Substitutions in a nanobody against an Agrococcus FAD-binding protein

The target was the FAD-binding FR-type domain-containing protein from Agrococcus.

Target sequence: MAGPERVAAVAPRFIELEVLDNQQVSPHIRRVTLGGDEVSAMTPQGFDQWFRFFMRREGQEALRVPKSPSTWFPQYLAMREQHRPWIRNYTVRDFRLDAGELDIDIVCHEDPGPGAAWAMAAERGERAVLLDEGLLYNDDGLEGEILMVGDESVLPAVAGVCGSLEDDARGTVVLEIGHRDDIQEFRRPAGVDIRWVERGSLREGQAALEELRGMRMPEEFGYAYAAGEQQLATGARRHLVRDRGIDKRRITFTGYWKLGKAYVS

Starting nanobody, numbered sequentially: QVQLVESGGGLVQPGGSLRLSCAASGFTISKSIMTWVRQAPGKGPEWIAVIYPSGATYRTDSTKGRFTISRDNAKNTLYLQMTSLKPEDTALYYCAKIDWRNNDIDYRGPGTQVTVSS

Backbone model:
Amino acid sequence: MAGPERVAAVAPRFIELEVLDNQQVSPHIRRVTLGGDEVSAMTPQGFDQWFRFFMRREGQEALRVPKSPSTWFPQYLAMREQHRPWIRNYTVRDFRLDAGELDIDIVCHEDPGPGAAWAMAAERGERAVLLDEGLLYNDDGLEGEILMVGDESVLPAVAGVCGSLEDDARGTVVLEIGHRDDIQEFRRPAGVDIRWVERGSLREGQAALEELRGMRMPEEFGYAYAAGEQQLATGARRHLVRDRGIDKRRITFTGYWKLGKAYVS
Amino acid sequence: QVQLVESGGGLVQPGGSLRLSCAASGFTISKSIMTWVRQAPGKGPEWIAVIYPSGATYRTDSTKGRFTISRDNAKNTLYLQMTSLKPEDTALYYCAKIDWRNNDIDYRGPGTQVTVSS
């Protein structure tokens, strides 16, 4: 095991939800607000809290999910295609426990994958189910500055981490964005700098990697989190380890999606 | 370079037994979710069994407990022990590494044919 261990979800279970609101908050980002009586059963953990999100496919009469959280995956693999839900991973964008509401942000482009297509079509009352997976972010008490690298799919995780960090935290976030109009404002420690990097005509992830390769590393490095498109995440980790000499045990990295695949997280 | 190679298939009489092997290279099977899938001619794929990094296993009800997944971590090899074989078990059997994060098959092998015939 090279990197920090994930943080487990607190008492994971299937949580039934319905769409309460669906807004296009910027040109390529939709925010879906989810609610229902079961939302209070999910424990907010902050940071990059993420979950498996079960969505009805177009043409199905109803959303069907596996019967048990502990065996959901083998049961999902055994479902016939006509009954299988779409499953995508999403990150908590905002969690208003007292109101029973949960927001997710979904990146939507002209040729959407199943999750984006669902988001573009979902209306108030559309049902969904989630299974909480806890956190991948875990600085494990490591002291020093944090570093986060990602694309717009990682924006909710960055927002959650920044909102969860101590006020005196220091660090840098490198976020690749396709369009400046999709930039969001969110609460963060004063010592955490966000470098928004426009993709332009470059390959997905390339602009963020070039920024990372050119930046000065802090004298007191603590922990890095690299995510987003698969090659961005792996490229960032490779650079940090091989070119910067960073201990791989201080790096969490994960692909949220892969260019050329039909699914997105 | 990830590679999965199945072996141990063949022709067997009804009621017989076979043990399928899946040799893995390029990754550590004990840190992965590994599964067996079969596909009979003209049918869609059918999931058989899965083993988690913890060692926990689950299997499909359709085989009525006749098939058991296991692994040998030292040899980086996955197994499927099949007993009381029936003609309806005739299929191409392949192993796969699950991309647990993205809810999909990450890699699969070419498979090994099992034919149950009198």

All structures and binding changes described here were predicted by computation, not observed in an experiment.

Round 1 made the substitution R101->F in the binder's CDR3, and predicted affinity increased greatly. The arginine had rested against target W50 and Y256, with a backbone hydrogen bond to N89. Phenylalanine kept these contacts, extended its packing to target N89, L136 and T254, and added a backbone hydrogen bond to R52. A flat, nonpolar ring probably filled this largely hydrophobic pocket better than a flexible, charged chain. The variant became the working design.

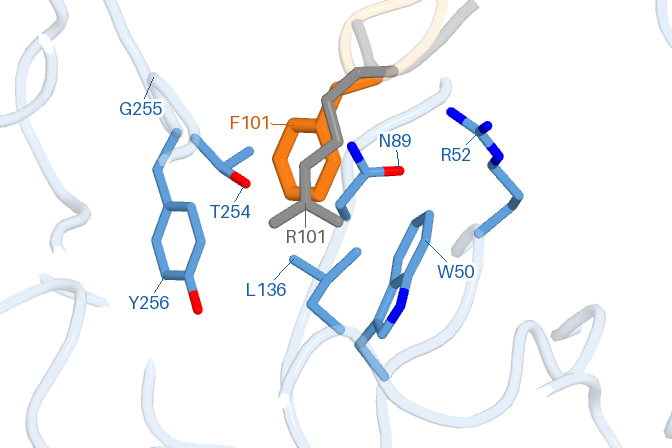
R101->F, with the old side chain in gray, the new one in orange, and target residues including W50, L136 and Y256 in blue. Dashes in these pictures mark polar contacts in a single prediction; some don't hold up in repeat predictions, and the text doesn't count them.

Round 2 tried W100->Y next door, which ranked far lower than the working design. Tryptophan had lain against target R6, W50 and L136. Tyrosine preserved the backbone hydrogen bond to target R52 but packed against R52 and W72 instead, hydrogen bonding to the latter. Contacts of neighboring binder residues shifted too. The smaller ring apparently could not cover the same nonpolar surface, and W100 stayed.

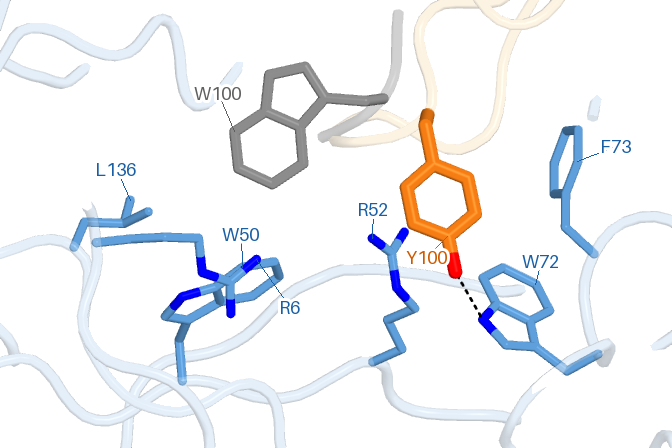
W100->Y among target R6, W50, R52, W72 and L136.

In round 3, F101->M decreased predicted affinity sharply. Methionine still reached target W50 and L136, but lost the packing with N89, T254 and Y256 and the backbone hydrogen bond to R52. Hydrophobicity alone seemed insufficient without the ring's breadth, so F101 was retained.

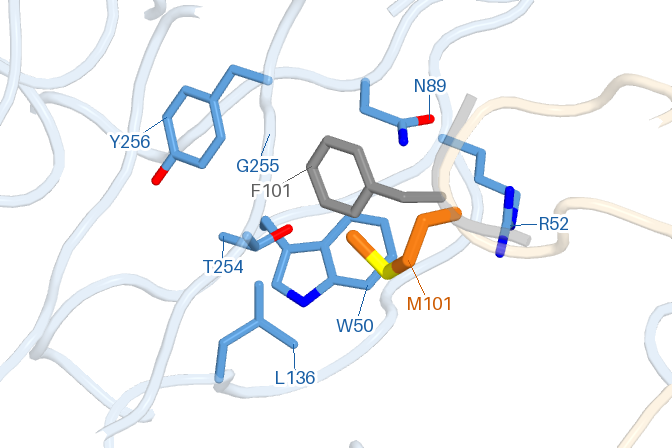
F101->M with target W50, N89, L136, T254 and Y256.

Round 4 introduced N103->R in CDR3, and the design ranked higher. Asparagine had hydrogen bonded to target R52 and touched W72 and F73. Arginine gave up that bond and lay against all three, despite bringing its positive charge near that of R52. Meanwhile, binder N102 exchanged a hydrogen bond to the target's G255 backbone for bonds to N89 and the Y256 backbone. The added packing or this rearrangement may have outweighed the repulsion. R103 joined the working design.

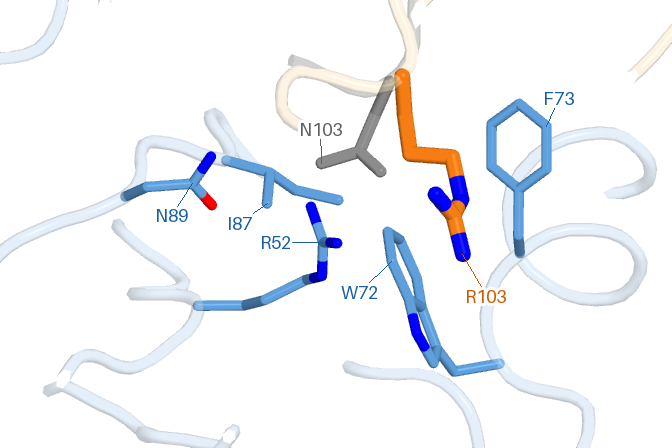
N103->R beside target R52, W72 and F73.

Round 5 combined Y58->G/D99->T/F101->I and ranked far lower. Beforehand, Y58 in CDR2 had covered target T71 and P74, binder D99 had lacked a consistent partner, and F101 had filled its pocket. The variant could not be placed reliably on the target, so its contacts were unknown. Removing aromatic side chains from the interface was a plausible cause, but no single substitution could be blamed, and none was kept.

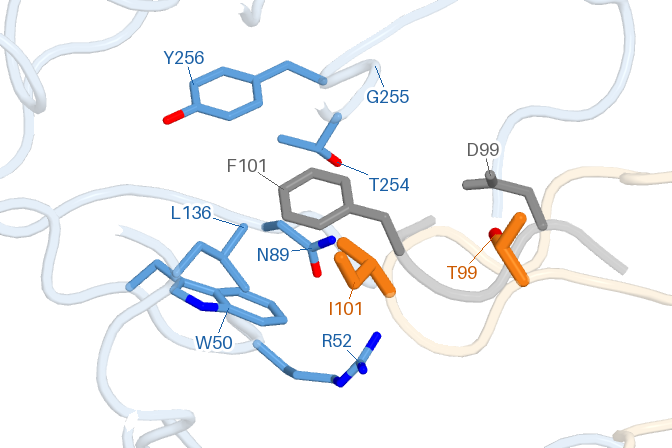
D99->T/F101->I with target residues including W50, L136, T254 and Y256.

With A56->K/N102->T/D106->E in round 6, predicted affinity increased. Position 56 in CDR2 had no stable contact before or after. In CDR3, T102 lost the asparagine's hydrogen bonds and only grazed target R52, N89, G255 and Y256, while E106 traded a salt bridge with target K258 for faint contact with Q230 and K258. These thinner contacts did not explain the gain. All three substitutions entered the working design.

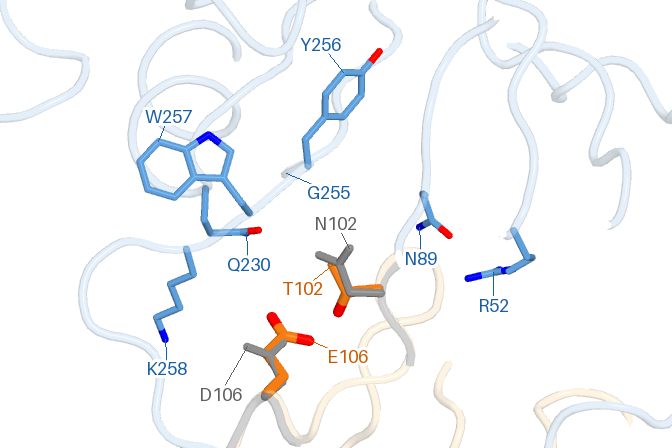
N102->T/D106->E near target N89, Q230, Y256 and K258.

Round 7 tested R103->Q, which ranked lower. Glutamine removed the like-charge pairing with target R52 and packed against R52, W72 and F73. That might have been expected to help, so the contacts left the decline unexplained. The working design kept its arginine.

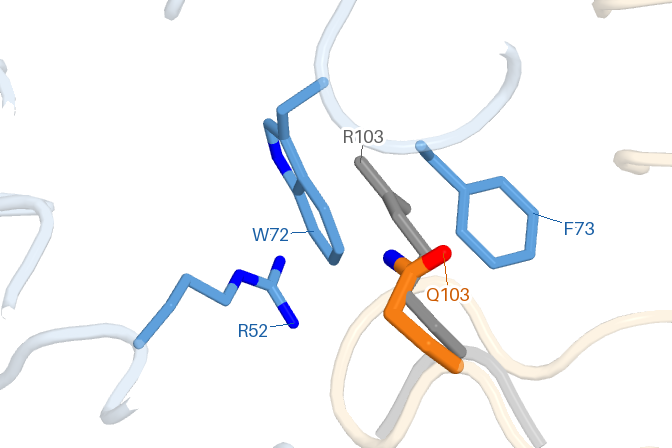
R103->Q alongside target R52, W72 and F73.

Round 8 made F101->I alone, and the decrease in predicted affinity was large. Isoleucine held the backbone hydrogen bonds to target R52 and N89 and still met W50 and L136, but no longer packed against N89, T254 or Y256. Binder W100 also lost touch with target L136. As with methionine, an aliphatic side chain seemed unable to span the pocket, and it was discarded.

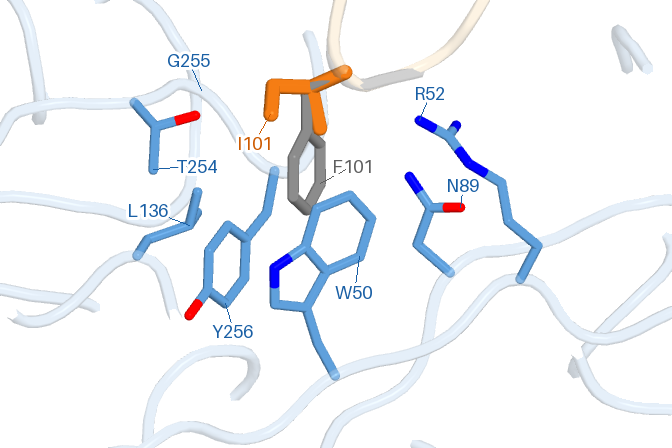
F101->I amid target W50, N89, L136, T254 and Y256.

In round 9, the reversion E106->D left the ranking essentially unchanged. Aspartate restored the salt bridge with target K258 and added a backbone hydrogen bond to K261. Elsewhere, binder V50 reached target L77, and binder D104 hydrogen bonded to target S265. The polar contacts may have done little more than repay the cost of displacing water. This suggested that the gain in round 6 came from K56, T102 or both. E106 remained.

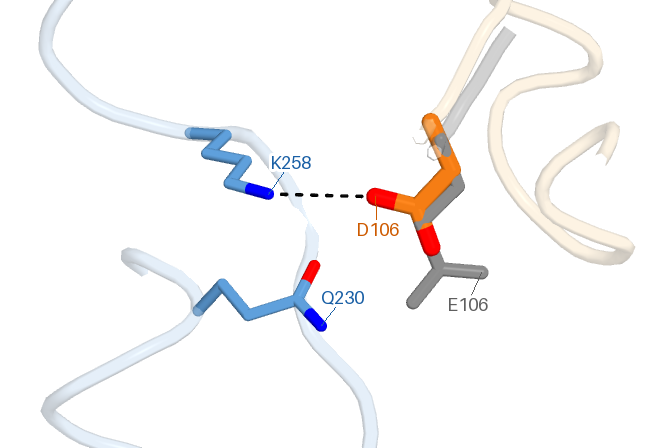
E106->D next to target Q230 and K258.

Round 10 brought T102->E/I105->F/E106->S, and predicted affinity decreased steeply. All three original residues had made only glancing contact, I105 with target S265. No dependable binding arrangement emerged for the variant, which left the cause open. A new charge beside binder F101 or extra bulk at 105 might have disturbed the loop. The set was dropped.

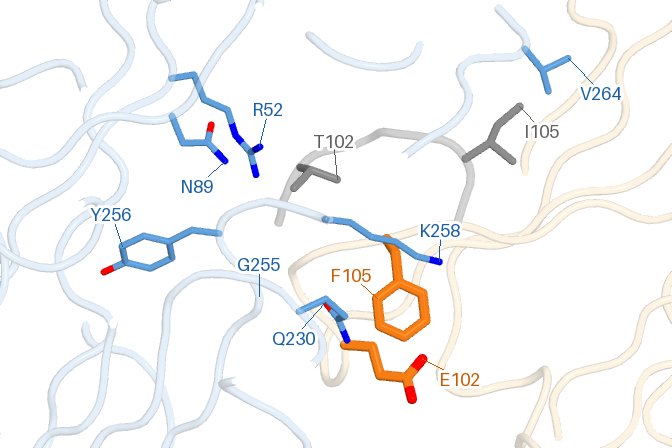
T102->E/I105->F laid onto the earlier design's pose, near target R52, N89, Y256 and V264.

The round 11 variant, T102->N/R103->V/E106->L, ranked below the working design. N102 regained its hydrogen bond to the target's Y256 backbone, V103 sat against target W72, F73 and I87, and L106 met target V264. Binder V50 also touched target L77, and binder D104 formed a salt bridge with target R88. These apparently useful contacts did not account for the decline, nor could the substitutions be judged separately. None was carried forward.

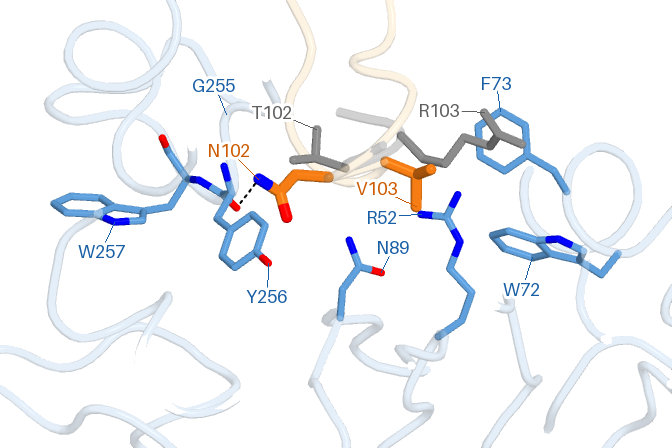
T102->N/R103->V with target R52, W72, F73 and Y256.

Round 12 tried D99->H, and predicted affinity stayed about level. Aspartate had only brushed target Q230, whereas histidine hydrogen bonded to it, and binder W100 gained contact with target T254. As in round 9, an extra polar contact brought no clear benefit, so D99 stayed.

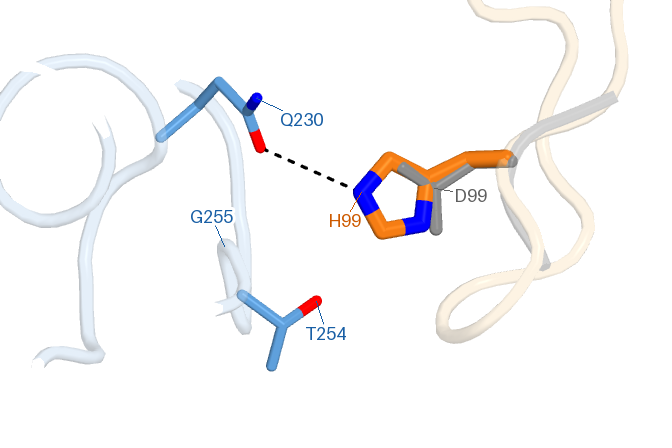
D99->H near target Q230, T254 and G255.

After R103->M in round 13, the design ranked lower. Like glutamine, methionine lay against target R52, W72 and F73 without charge repulsion. Neither neutral replacement matched arginine, hinting that its reach or its guanidinium group, which can interact favorably with aromatic rings, mattered here. The contacts alone did not settle this. R103 was kept.

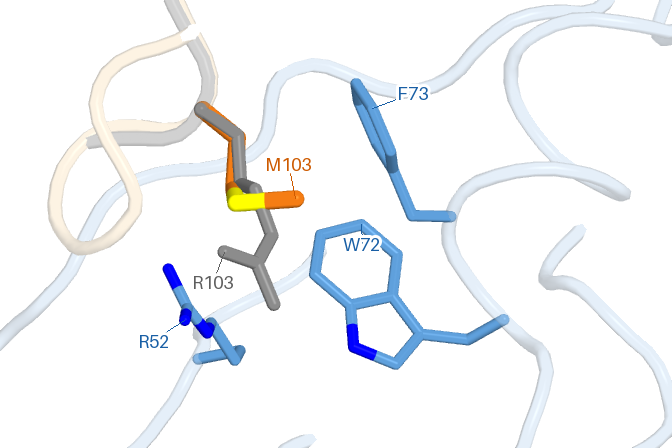
R103->M beside target R52, W72 and F73.

Round 14 applied R103->W/D104->Y/I105->Y, which decreased predicted affinity greatly. W103 kept contact with target W72 and F73 and packed against R52. Y104 added target K261 to the aspartate's contact with Y263, and Y105 met target V264 where isoleucine had skimmed S265. Nothing in that packing explained the loss, although consecutive bulky rings may have strained the loop, and losing arginine may have contributed. The working design was unchanged.

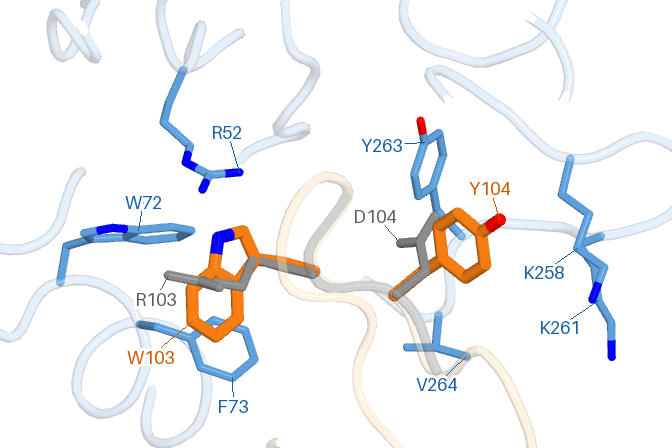
R103->W/D104->Y with target R52, W72, F73, K261 and Y263.

The best design overall was the one from round 6, carrying A56->K/R101->F/N102->T/N103->R/D106->E. It ranked far higher than the starting nanobody, and its interface was modelled with confidence.

Final sequence: QVQLVESGGGLVQPGGSLRLSCAASGFTISKSIMTWVRQAPGKGPEWIAVIYPSGKTYRTDSTKGRFTISRDNAKNTLYLQMTSLKPEDTALYYCAKIDWFTRDIEYRGPGTQVTVSS

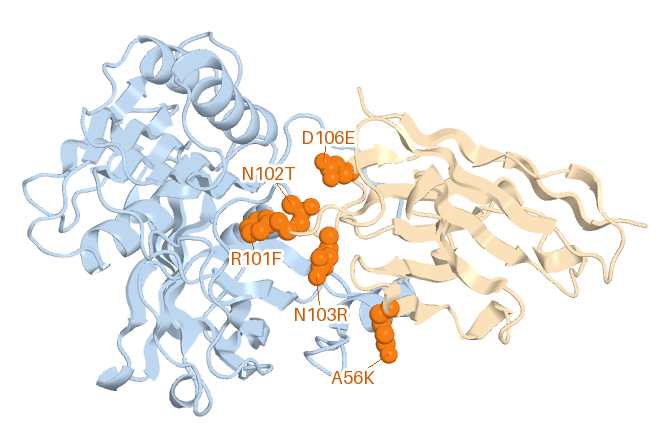
The final complex, with the target in pale blue, the binder in pale orange and the side chains that differ from the start as orange spheres.

Against this target, the predictions favored an interface carried by CDR3 positions 100, 101 and 103. They preferred tryptophan at 100 against target W50 and L136, and phenylalanine at 101 spanning target W50, N89, L136, T254 and Y256, with the loop's backbone hydrogen bonded to R52 and N89. At 103 they preferred arginine against target W72 and F73, despite the nearby R52. Supporting contacts, none tested in isolation, paired binder Y58 with target T71 and P74, binder W47 with target L77 and A78, and binder P45, I98 and D104 with target S265, F73 and Y263, respectively.

The predictions also favored keeping binder K56 and T102, whose effects were not separated, and tolerated aspartate or histidine at 99 and either acidic residue at 106. They argued against shrinking the ring at 100, placing a nonaromatic side chain at 101, or replacing R103 merely to relieve a like-charge pairing. Crowding positions 103 to 105 with aromatic rings also fared poorly, and extra polar contacts at 99 or 106 brought no predicted gain.